The target was a bacterial hydrogenase maturation protease.

Target sequence: MESNGRKPTLVIGVGNRYRSDDGVGPVVASKLGAMNLPSVVACEESGEGAALMEAWKGAEHVIIIDAASSGSLPGTLHTINAQSQRIPSSFFHYSSHAFSVAEAIELARALGQLPPHLMLFGIEGKDFDAGLGLSPEVERSSEEVLRLMTEQLTTSAIGYVPAVGLLFTHVVT

Starting minibinder sequence: MKLDNGIEVEVKDYEEKITFEDGKSITIPLPKKKEGEDDAQLMERVKEKALKINETYLKFANQ

Backbone model:
Amino acid sequence: MESNGRKPTLVIGVGNRYRSDDGVGPVVASKLGAMNLPSVVACEESGEGAALMEAWKGAEHVIIIDAASSGSLPGTLHTINAQSQRIPSSFFHYSSHAFSVAEAIELARALGQLPPHLMLFGIEGKDFDAGLGLSPEVERSSEEVLRLMTEQLTTSAIGYVPAVGLLFTHVVT
Amino acid sequence: MKLDNGIEVEVKDYEEKITFEDGKSITIPLPKKKEGEDDAQLMERVKEKALKINETYLKFANQ
């Protein structure tokens, strides 16, 4: 399938499926990948920082989806444009990696290797204990995020990079 | 403080700033203390994290 003159968007689901709501990124990325959209390449990463930098190497449009642990209500969607904003401390949930998403972004910025268009979506988790499956609030938010991304990425394959940034105003927990 | 590999680590306001040998720097979250961990043990984890980050920095700087 030919692109519309723009490179596909790389969607990286970050997290651990065996840690309850920490699996939300992988769940969304897996479902999005299964749709076989020509405008989207989806993958899953544990969140280890060097692997993440390797995964986005050379990509032009990147979306990272991860669980957040910021004190907001479970299911709340947080969005960050990594080119224009610093990542708040303690924003992403750390599981087994001391060097993860926030560190990888700051390293890539210092090296001049950050993807030119990088959006981070954090879905506020409730339960991060060992276990399979998402809490109801996180699952509902994950389905809404999937729906909105599918709409934005299929309708904005040409010239609508800013439209991806509007997702944060339409997700309700 | 300076580490053996020439990088510098500064801790302030729940953040750490790592300055690499080439003078570039990043500011990242400070790890939270684990249960039962004292300040010296925390600082060892801070140093270990900085060394890993420097290793990764050098890897990508040489590509």
């Amino acid at each position: 399938m030919e692109s519309n003159g723009r490179k596909p968007t790389l969607v990286i689901g970050v997290g651990n499926r065996y840690r309850s709501d920490d699996g939300v990124g992988p769940v969304v990325a897996s479902k999005l990948g299964a749709m076989n959209l020509p405008s989207v390449v989806a993958c899953e990463e544990s969140g280890e920082g060097a692997a993440l930098m390797e995964a986005w190497k050379g990509a032009e449009h990147v979306i990272i989806i991860d669980a957040a642990s910021s004190g907001s209500l479970p299911g709340t969607l947080h969005t960050i444009n990594a080119q224009s904003q610093r990542i708040p401390s303690s924003f992403f949930h750390y599981s087994s990696h001391a060097f993860s998403v926030a560190e990888a972004i700051e390293l890539a910025r210092a090296l001049g290797q950050l993807p030119p268009h990088l959006m981070l979506f954090g879905i506020e988790g409730k339960d991060f204990d060992a276990g399979l499956g998402l809490s109801p609030e996180v699952e509902r938010s994950s389905e809404e995020v999937l729906r909105l991304m599918t709409e934005q990425l299929t309708t904005s394959a040409i010239g609508y990079v800013p439209a991806v940034g509007l997702l944060f105003t339409h997700v309700v927990t | 403080m300076k580490l053996d590999n020439g990088i510098e680590v500064e801790v302030k306001d729940y953040e750490e700033k790592i300055t690499f040998e080439d003078g570039k720097s990043i500011t990242i979250p400070l790890p939270k203390k684990k249960e039962g961990e004292d300040d010296a043990q925390l600082m060892e984890r801070v140093k270990e994290k900085a060394l890993k980050i420097n290793e990764t920095y050098l890897k990508f700087a040489n590509q």

All structures and binding effects described here were computed, and none is an experimental measurement.

The first mutant, E15Y, changed a glutamate on the binder's third strand that formed a salt bridge with the target's Arg86. The edit was predicted to be severely damaging, and the starting design remained the baseline. No reliable binding arrangement emerged. Tyrosine cannot supply the negative charge that paired with the arginine, which probably contributed, although its bulk may also have mattered.

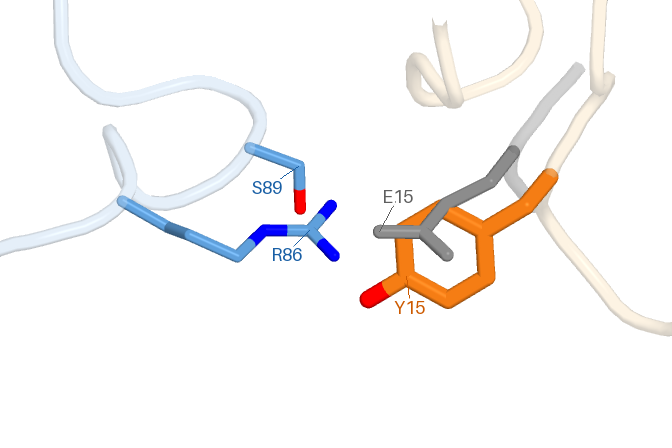
E15Y is overlaid on the baseline pose near target Arg86 and Ser89, with the old side chain in gray, the new one in orange and target residues in blue. Dashes in these pictures mark polar contacts in a single prediction; the description keeps to bonds found in a majority of the models.

Y57L altered the binder's first helix, where Tyr57 rested against the target's Leu107 and Leu111. This mutant was predicted to be tolerated, with no real gain, so the baseline stood. The new leucine kept only the Leu107 contact, and the binder shifted. Its Phe20 moved from target Leu107 to Ala110 and Leu111, while its Ile26 reached target Ala110 and, along with its Ile28, left target Glu106. The new nonpolar contacts may have offset those lost.

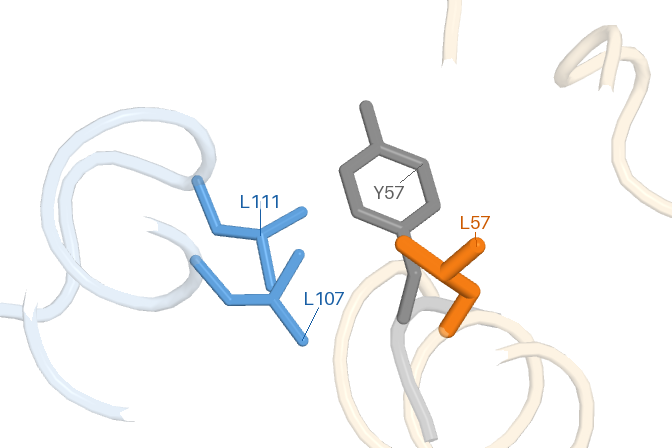
Y57L is shown with target Leu107 and Leu111.

On the same helix, A61K replaced an alanine that grazed the target's Leu111. The prediction was that this would be highly damaging. The mutant could not be placed on the target with confidence. A long, charged side chain may fit poorly beside that leucine, though so faint an original contact explains little by itself.

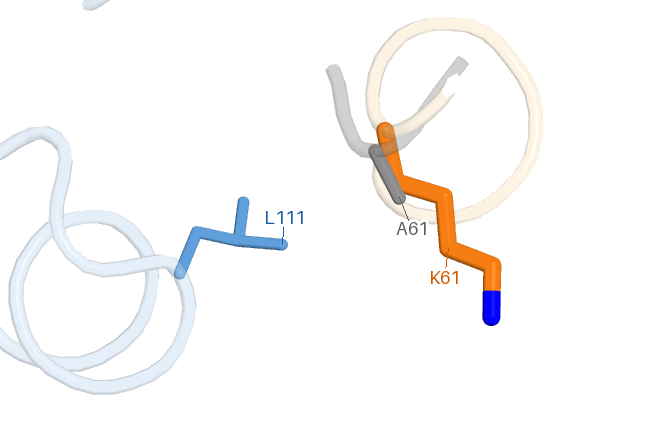
A61K is superimposed on the baseline pose beside target Leu111.

K49R edited a helix lysine that lay against the target's Ala98 and Glu103, hydrogen bonding to the backbone of the former and forming a salt bridge with the latter. It was predicted to be advantageous and became the baseline. Arg49 kept both polar interactions and now lay against target Ala98 and Phe99. Elsewhere, binder Thr56 reached target Met53 and binder Lys59 paired with target Glu54, while binder Ile26 lost touch with target Glu106. Arginine's broad, flat guanidinium group plausibly helped by preserving the charge while offering more surface to the aromatic ring.

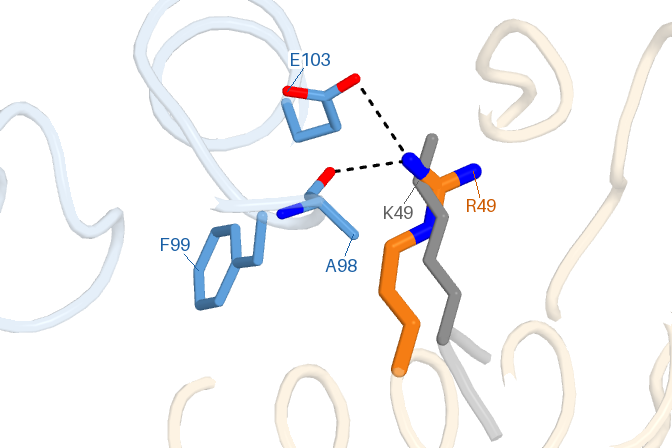
K49R is shown among target Ala98, Phe99 and Glu103.

F60Y added a hydroxyl to a helix phenylalanine whose ring met the target's Met53 and Glu54 and whose backbone hydrogen bonded to target Gln113. Against the K49R baseline, it was predicted to be damaging. Tyr60 retained the Met53 and Gln113 contacts but exchanged packing against Glu54 for a hydrogen bond. The mutant also gained a salt bridge from binder Glu15 to target Arg86 and packing between binder Arg49 and target Glu103. These contacts do not readily explain the setback; perhaps stripping water from the hydroxyl cost more than its new bond repaid.

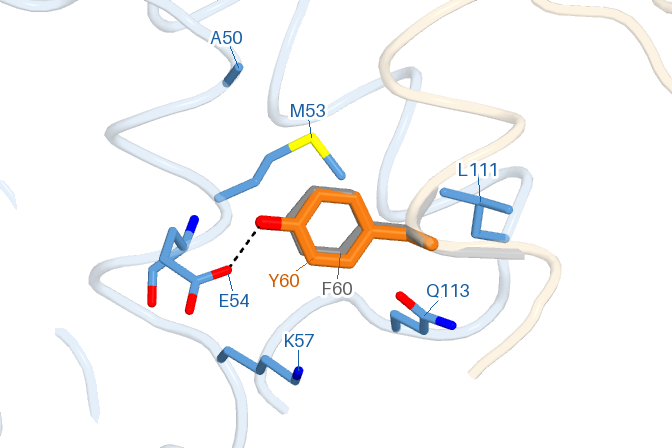
F60Y appears with nearby target residues, including Met53, Glu54 and Gln113.

On the binder's fourth strand, K24R replaced a lysine that only brushed the target's Ala110 in the baseline. The swap was predicted to be severely damaging, and it left no dependable model of the complex. Since the charge was unchanged, the size or shape of arginine may have been responsible, but the contacts offered no clear cause.

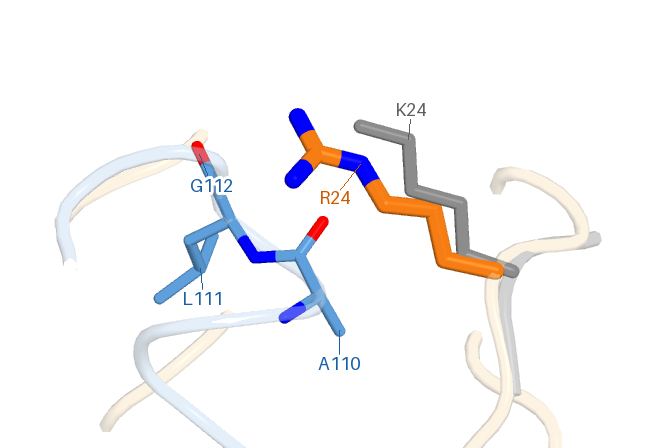
K24R is laid onto the baseline pose near target Ala110, Leu111 and Gly112.

K52N shortened a helix lysine that made glancing contact with the target's Glu48 and Phe99. A damaging effect was predicted. Asn52 still skimmed Phe99 but no longer reached Glu48, suggesting that the lysine's length and positive charge had provided a useful, if loose, attraction to that glutamate.

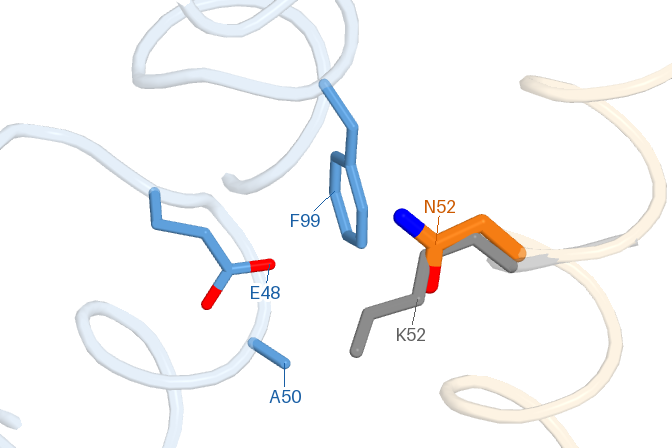
K52N is shown with target Glu48, Ala50 and Phe99.

I26K changed a fourth-strand isoleucine that sat against the target's Leu107. This mutant was predicted to be very damaging, and its position on the target could not be established. The likely problem was the exchange of a branched hydrocarbon, well suited to a leucine neighbor, for a charged group that prefers water.

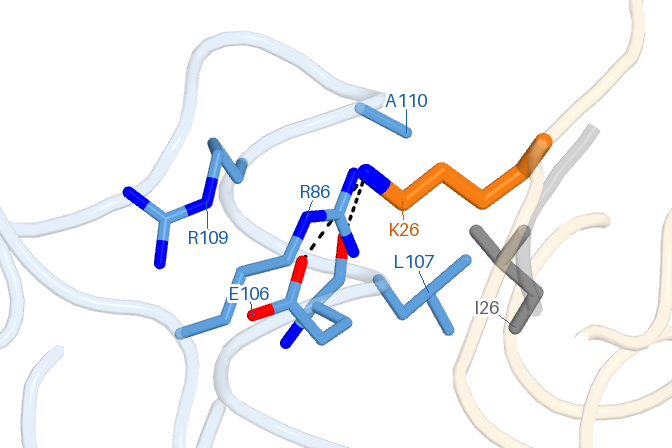
I26K is shown amid target residues including Glu106, Leu107, Arg109 and Ala110.

In a binder loop, K32R replaced a lysine that leaned on the target's Tyr94. It was predicted to be tolerated but brought no clear benefit and was not kept. Arg32 left Tyr94 and made only light contact with target Ser69, Ser90 and His93, which suggested that the original contact contributed little.

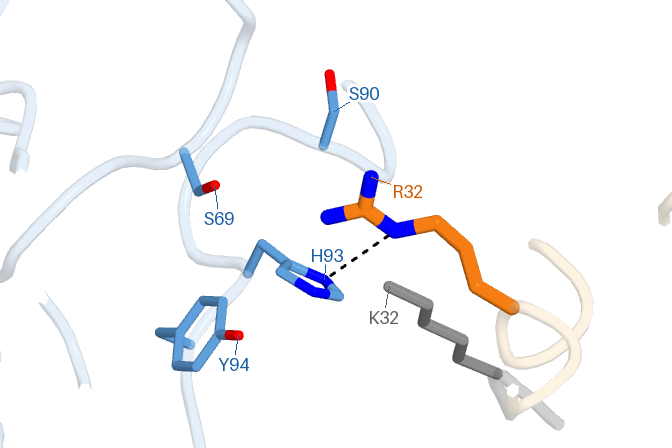
K32R appears alongside target Ser69, Ser90, His93 and Tyr94.

I26R returned to the strand isoleucine that contacted the target's Leu107. Arginine here was predicted to be severely damaging, with no trustworthy bound arrangement. Taken with the lysine mutant, this suggested that a long, positive side chain was ill suited to the nonpolar surface around that leucine, where the target's nearby Arg109 might also repel it.

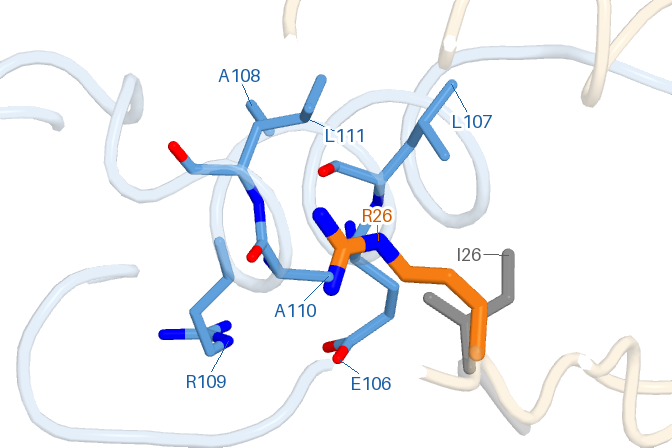
I26R is overlaid on the baseline pose beside the target stretch from Glu106 to Leu111.

K32F put an aromatic ring in place of the loop lysine that touched the target's Tyr94. The predicted effect was neutral, and the baseline kept its lysine. Phe32 settled against target Ser90 and His93 instead. That lysine, arginine and phenylalanine fared alike implied a permissive position.

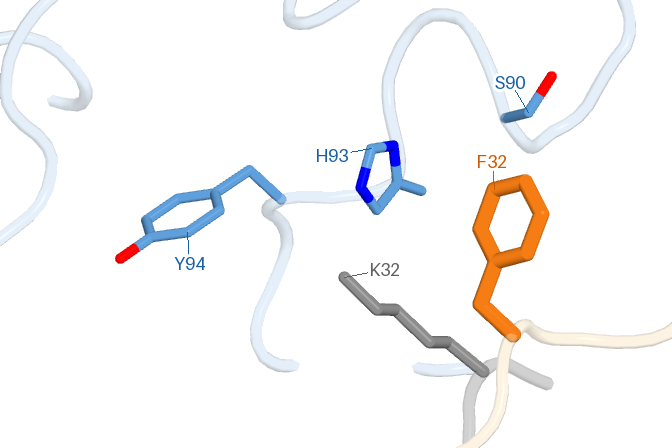
K32F is shown with target Ser90, His93 and Tyr94.

K24Y revisited the strand lysine that lay just within reach of the target's Ala110. It was predicted to be highly damaging. Tyr24 made fuller contact with Ala110, but binder Phe20 came away from target Leu107. Both replacements tried at position 24 had bulkier ends than lysine, so extra bulk there may have disturbed how the neighboring strands sat on the target.

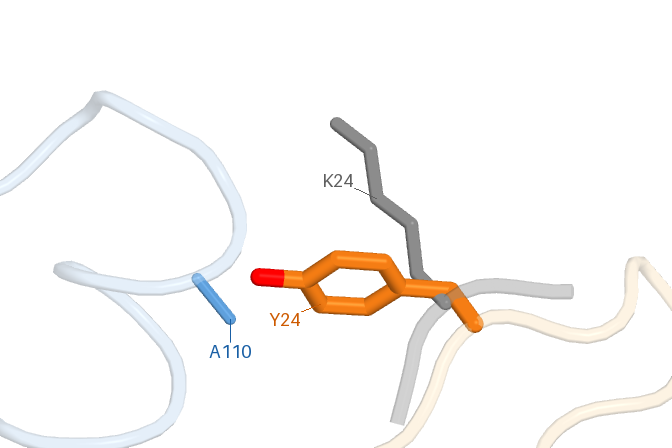
K24Y is shown next to target Ala110.

Farther along the fourth strand, P29D replaced a proline that rested on the target's Ser89. This edit was predicted to be advantageous, and it joined K49R in the baseline. Asp29 formed a salt bridge with target Arg86 and hydrogen bonded to both the backbone and side chain of Ser89. Binder Glu15 also regained its salt bridge to Arg86. A short carboxylate probably suited this polar patch because it could answer the arginine's charge and accept hydrogen bonds, neither of which proline's ring can do.

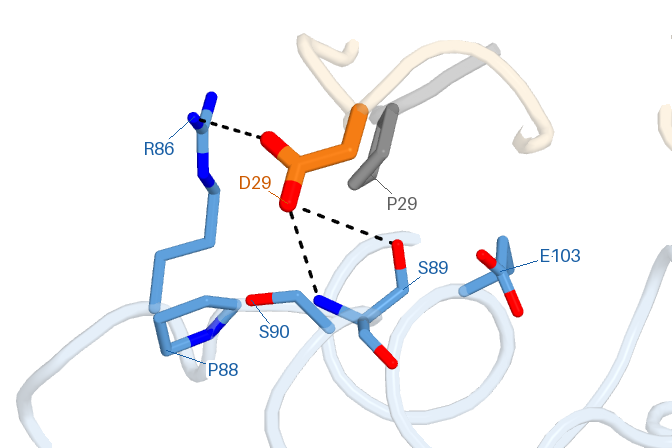
P29D appears with surrounding target residues, including Arg86, Pro88, Ser89 and Ser90.

T56M lengthened a helix threonine nestled among the target's Ala50, Met53, Phe99 and Leu107. Relative to the K49R/P29D baseline, the mutant was predicted to be damaging. Met56 retained only Phe99. Binder Arg49 lost its hydrogen bond to target Ala98 and its contact with Phe99, and binder Ile53 left target Leu107, although binder Asp29 added packing against target Ser89. Methionine was probably too large for the space and displaced its neighbors.

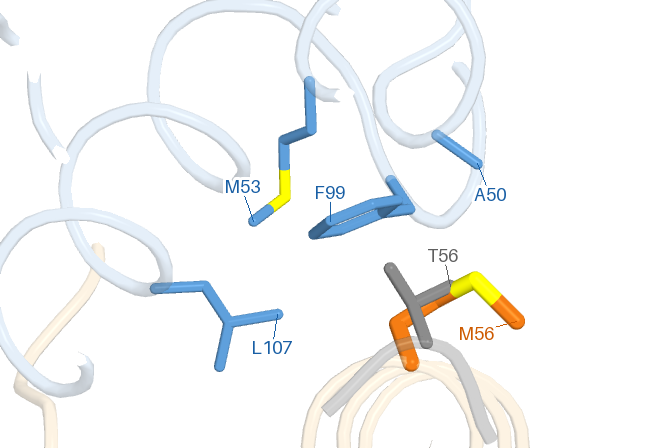
T56M is shown among target Ala50, Met53, Phe99 and Leu107.

Y57N placed a small polar residue where the helix tyrosine met the target's Leu107 and Leu111. It was predicted to be tolerated, leaving the baseline unchanged. Asn57 held on to Leu107 alone, and binder Ile26 lost its contact with that leucine. As with Y57L, the aromatic ring and its reach to Leu111 seemed dispensable. The result also hinted that the charged mutants at position 26 had suffered from more than a missing contact.

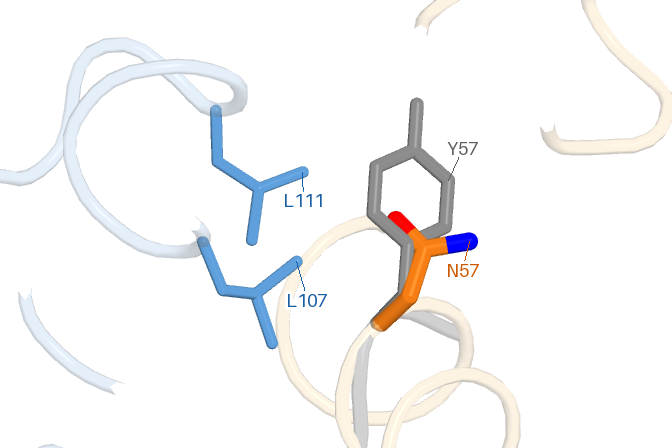
Y57N is shown beside target Leu107 and Leu111.

I28R changed a fourth-strand isoleucine that lay across the target's Glu103 and Glu106. A severely damaging effect was predicted. Arg28 stayed against Glu103 and formed a salt bridge with it, but left Glu106. Meanwhile, binder Arg49 lost its hydrogen bond to target Ala98 and its contact with target Phe99, and binder Thr56 lost target Met53. The new arginine may have crowded or repelled Arg49, which already paired with the same glutamate in the baseline.

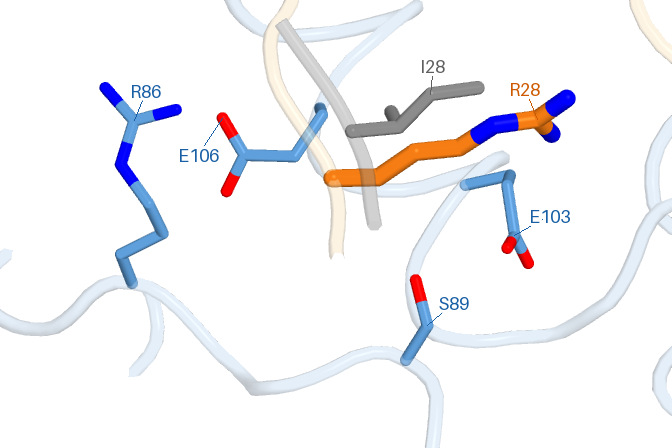
I28R appears with target Arg86, Ser89, Glu103 and Glu106.

T27E edited the adjacent strand threonine, whose backbone hydrogen bonded to the target's Arg86. This mutant was predicted to make essentially no difference and was not carried forward. Glu27 kept that bond and added no salt bridge. Because the interaction used the binder's main chain, the side chain probably mattered little.

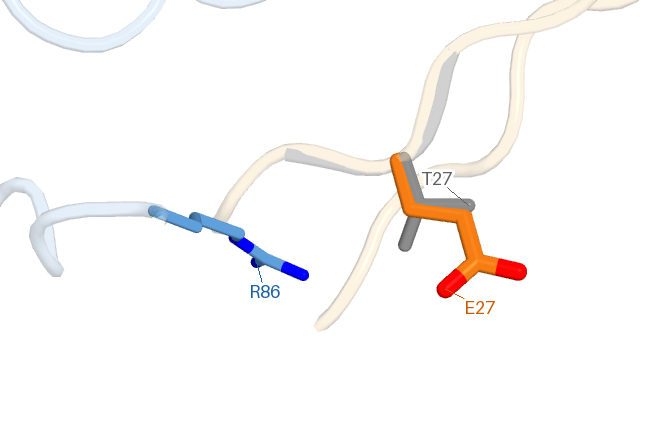
T27E is shown with target Arg86.

I28V trimmed the strand isoleucine that contacted the target's Glu103 and Glu106. Valine was predicted to be tolerated, without displacing the baseline. It preserved both contacts, and binder Arg49 gained packing against Glu103. Unlike arginine, a compact, uncharged side chain apparently fitted here without upsetting its neighbors.

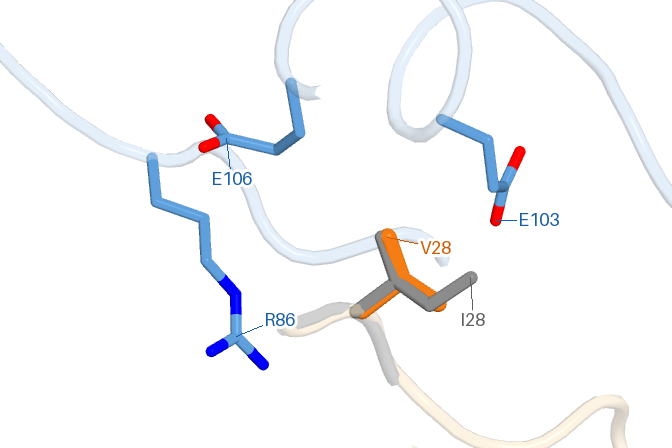
I28V is shown near target Arg86, Glu103 and Glu106.

The best design overall was K49R/P29D. Its interface was modelled with confidence, and the combined edits were predicted to be strongly advantageous over the starting design.

Final sequence: MKLDNGIEVEVKDYEEKITFEDGKSITIDLPKKKEGEDDAQLMERVKERALKINETYLKFANQ

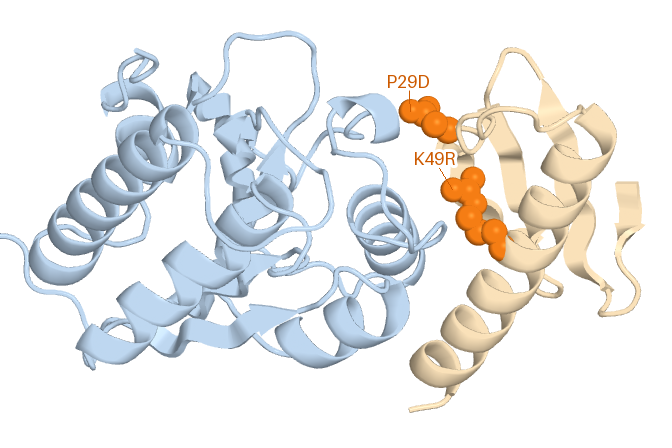
The final complex is shown with the target in pale blue, the binder in pale orange and the side chains changed by K49R/P29D as orange spheres.

The predictions favored a binder that covered the target's nonpolar surface around Met53, Phe99 and Leu107 and matched the polar groups beside it. On the binder's helix, that meant arginine at 49 to engage target Ala98, Phe99 and Glu103, a compact threonine at 56, phenylalanine at 60 and lysine at 52. On the strands, it meant nonpolar isoleucine at 26, isoleucine or valine at 28, and acidic residues at 15 and 29 for target Arg86, with Asp29 also bonding to target Ser89. Binder Phe20 and Ile53 added nonpolar contacts and Gln63 bonded to target Lys57, but none was edited, so their importance remained untested. Binder positions 27, 32 and 57 accepted every replacement tried.

The predictions disfavored long, positive side chains at binder positions 26, 28 and 61, added bulk at 24 and 56, tyrosine at 15 or 60, and asparagine at 52. They also gave no automatic reward for a new salt bridge or hydrogen bond: the favored edits added complementary contacts while leaving the surrounding interface largely intact.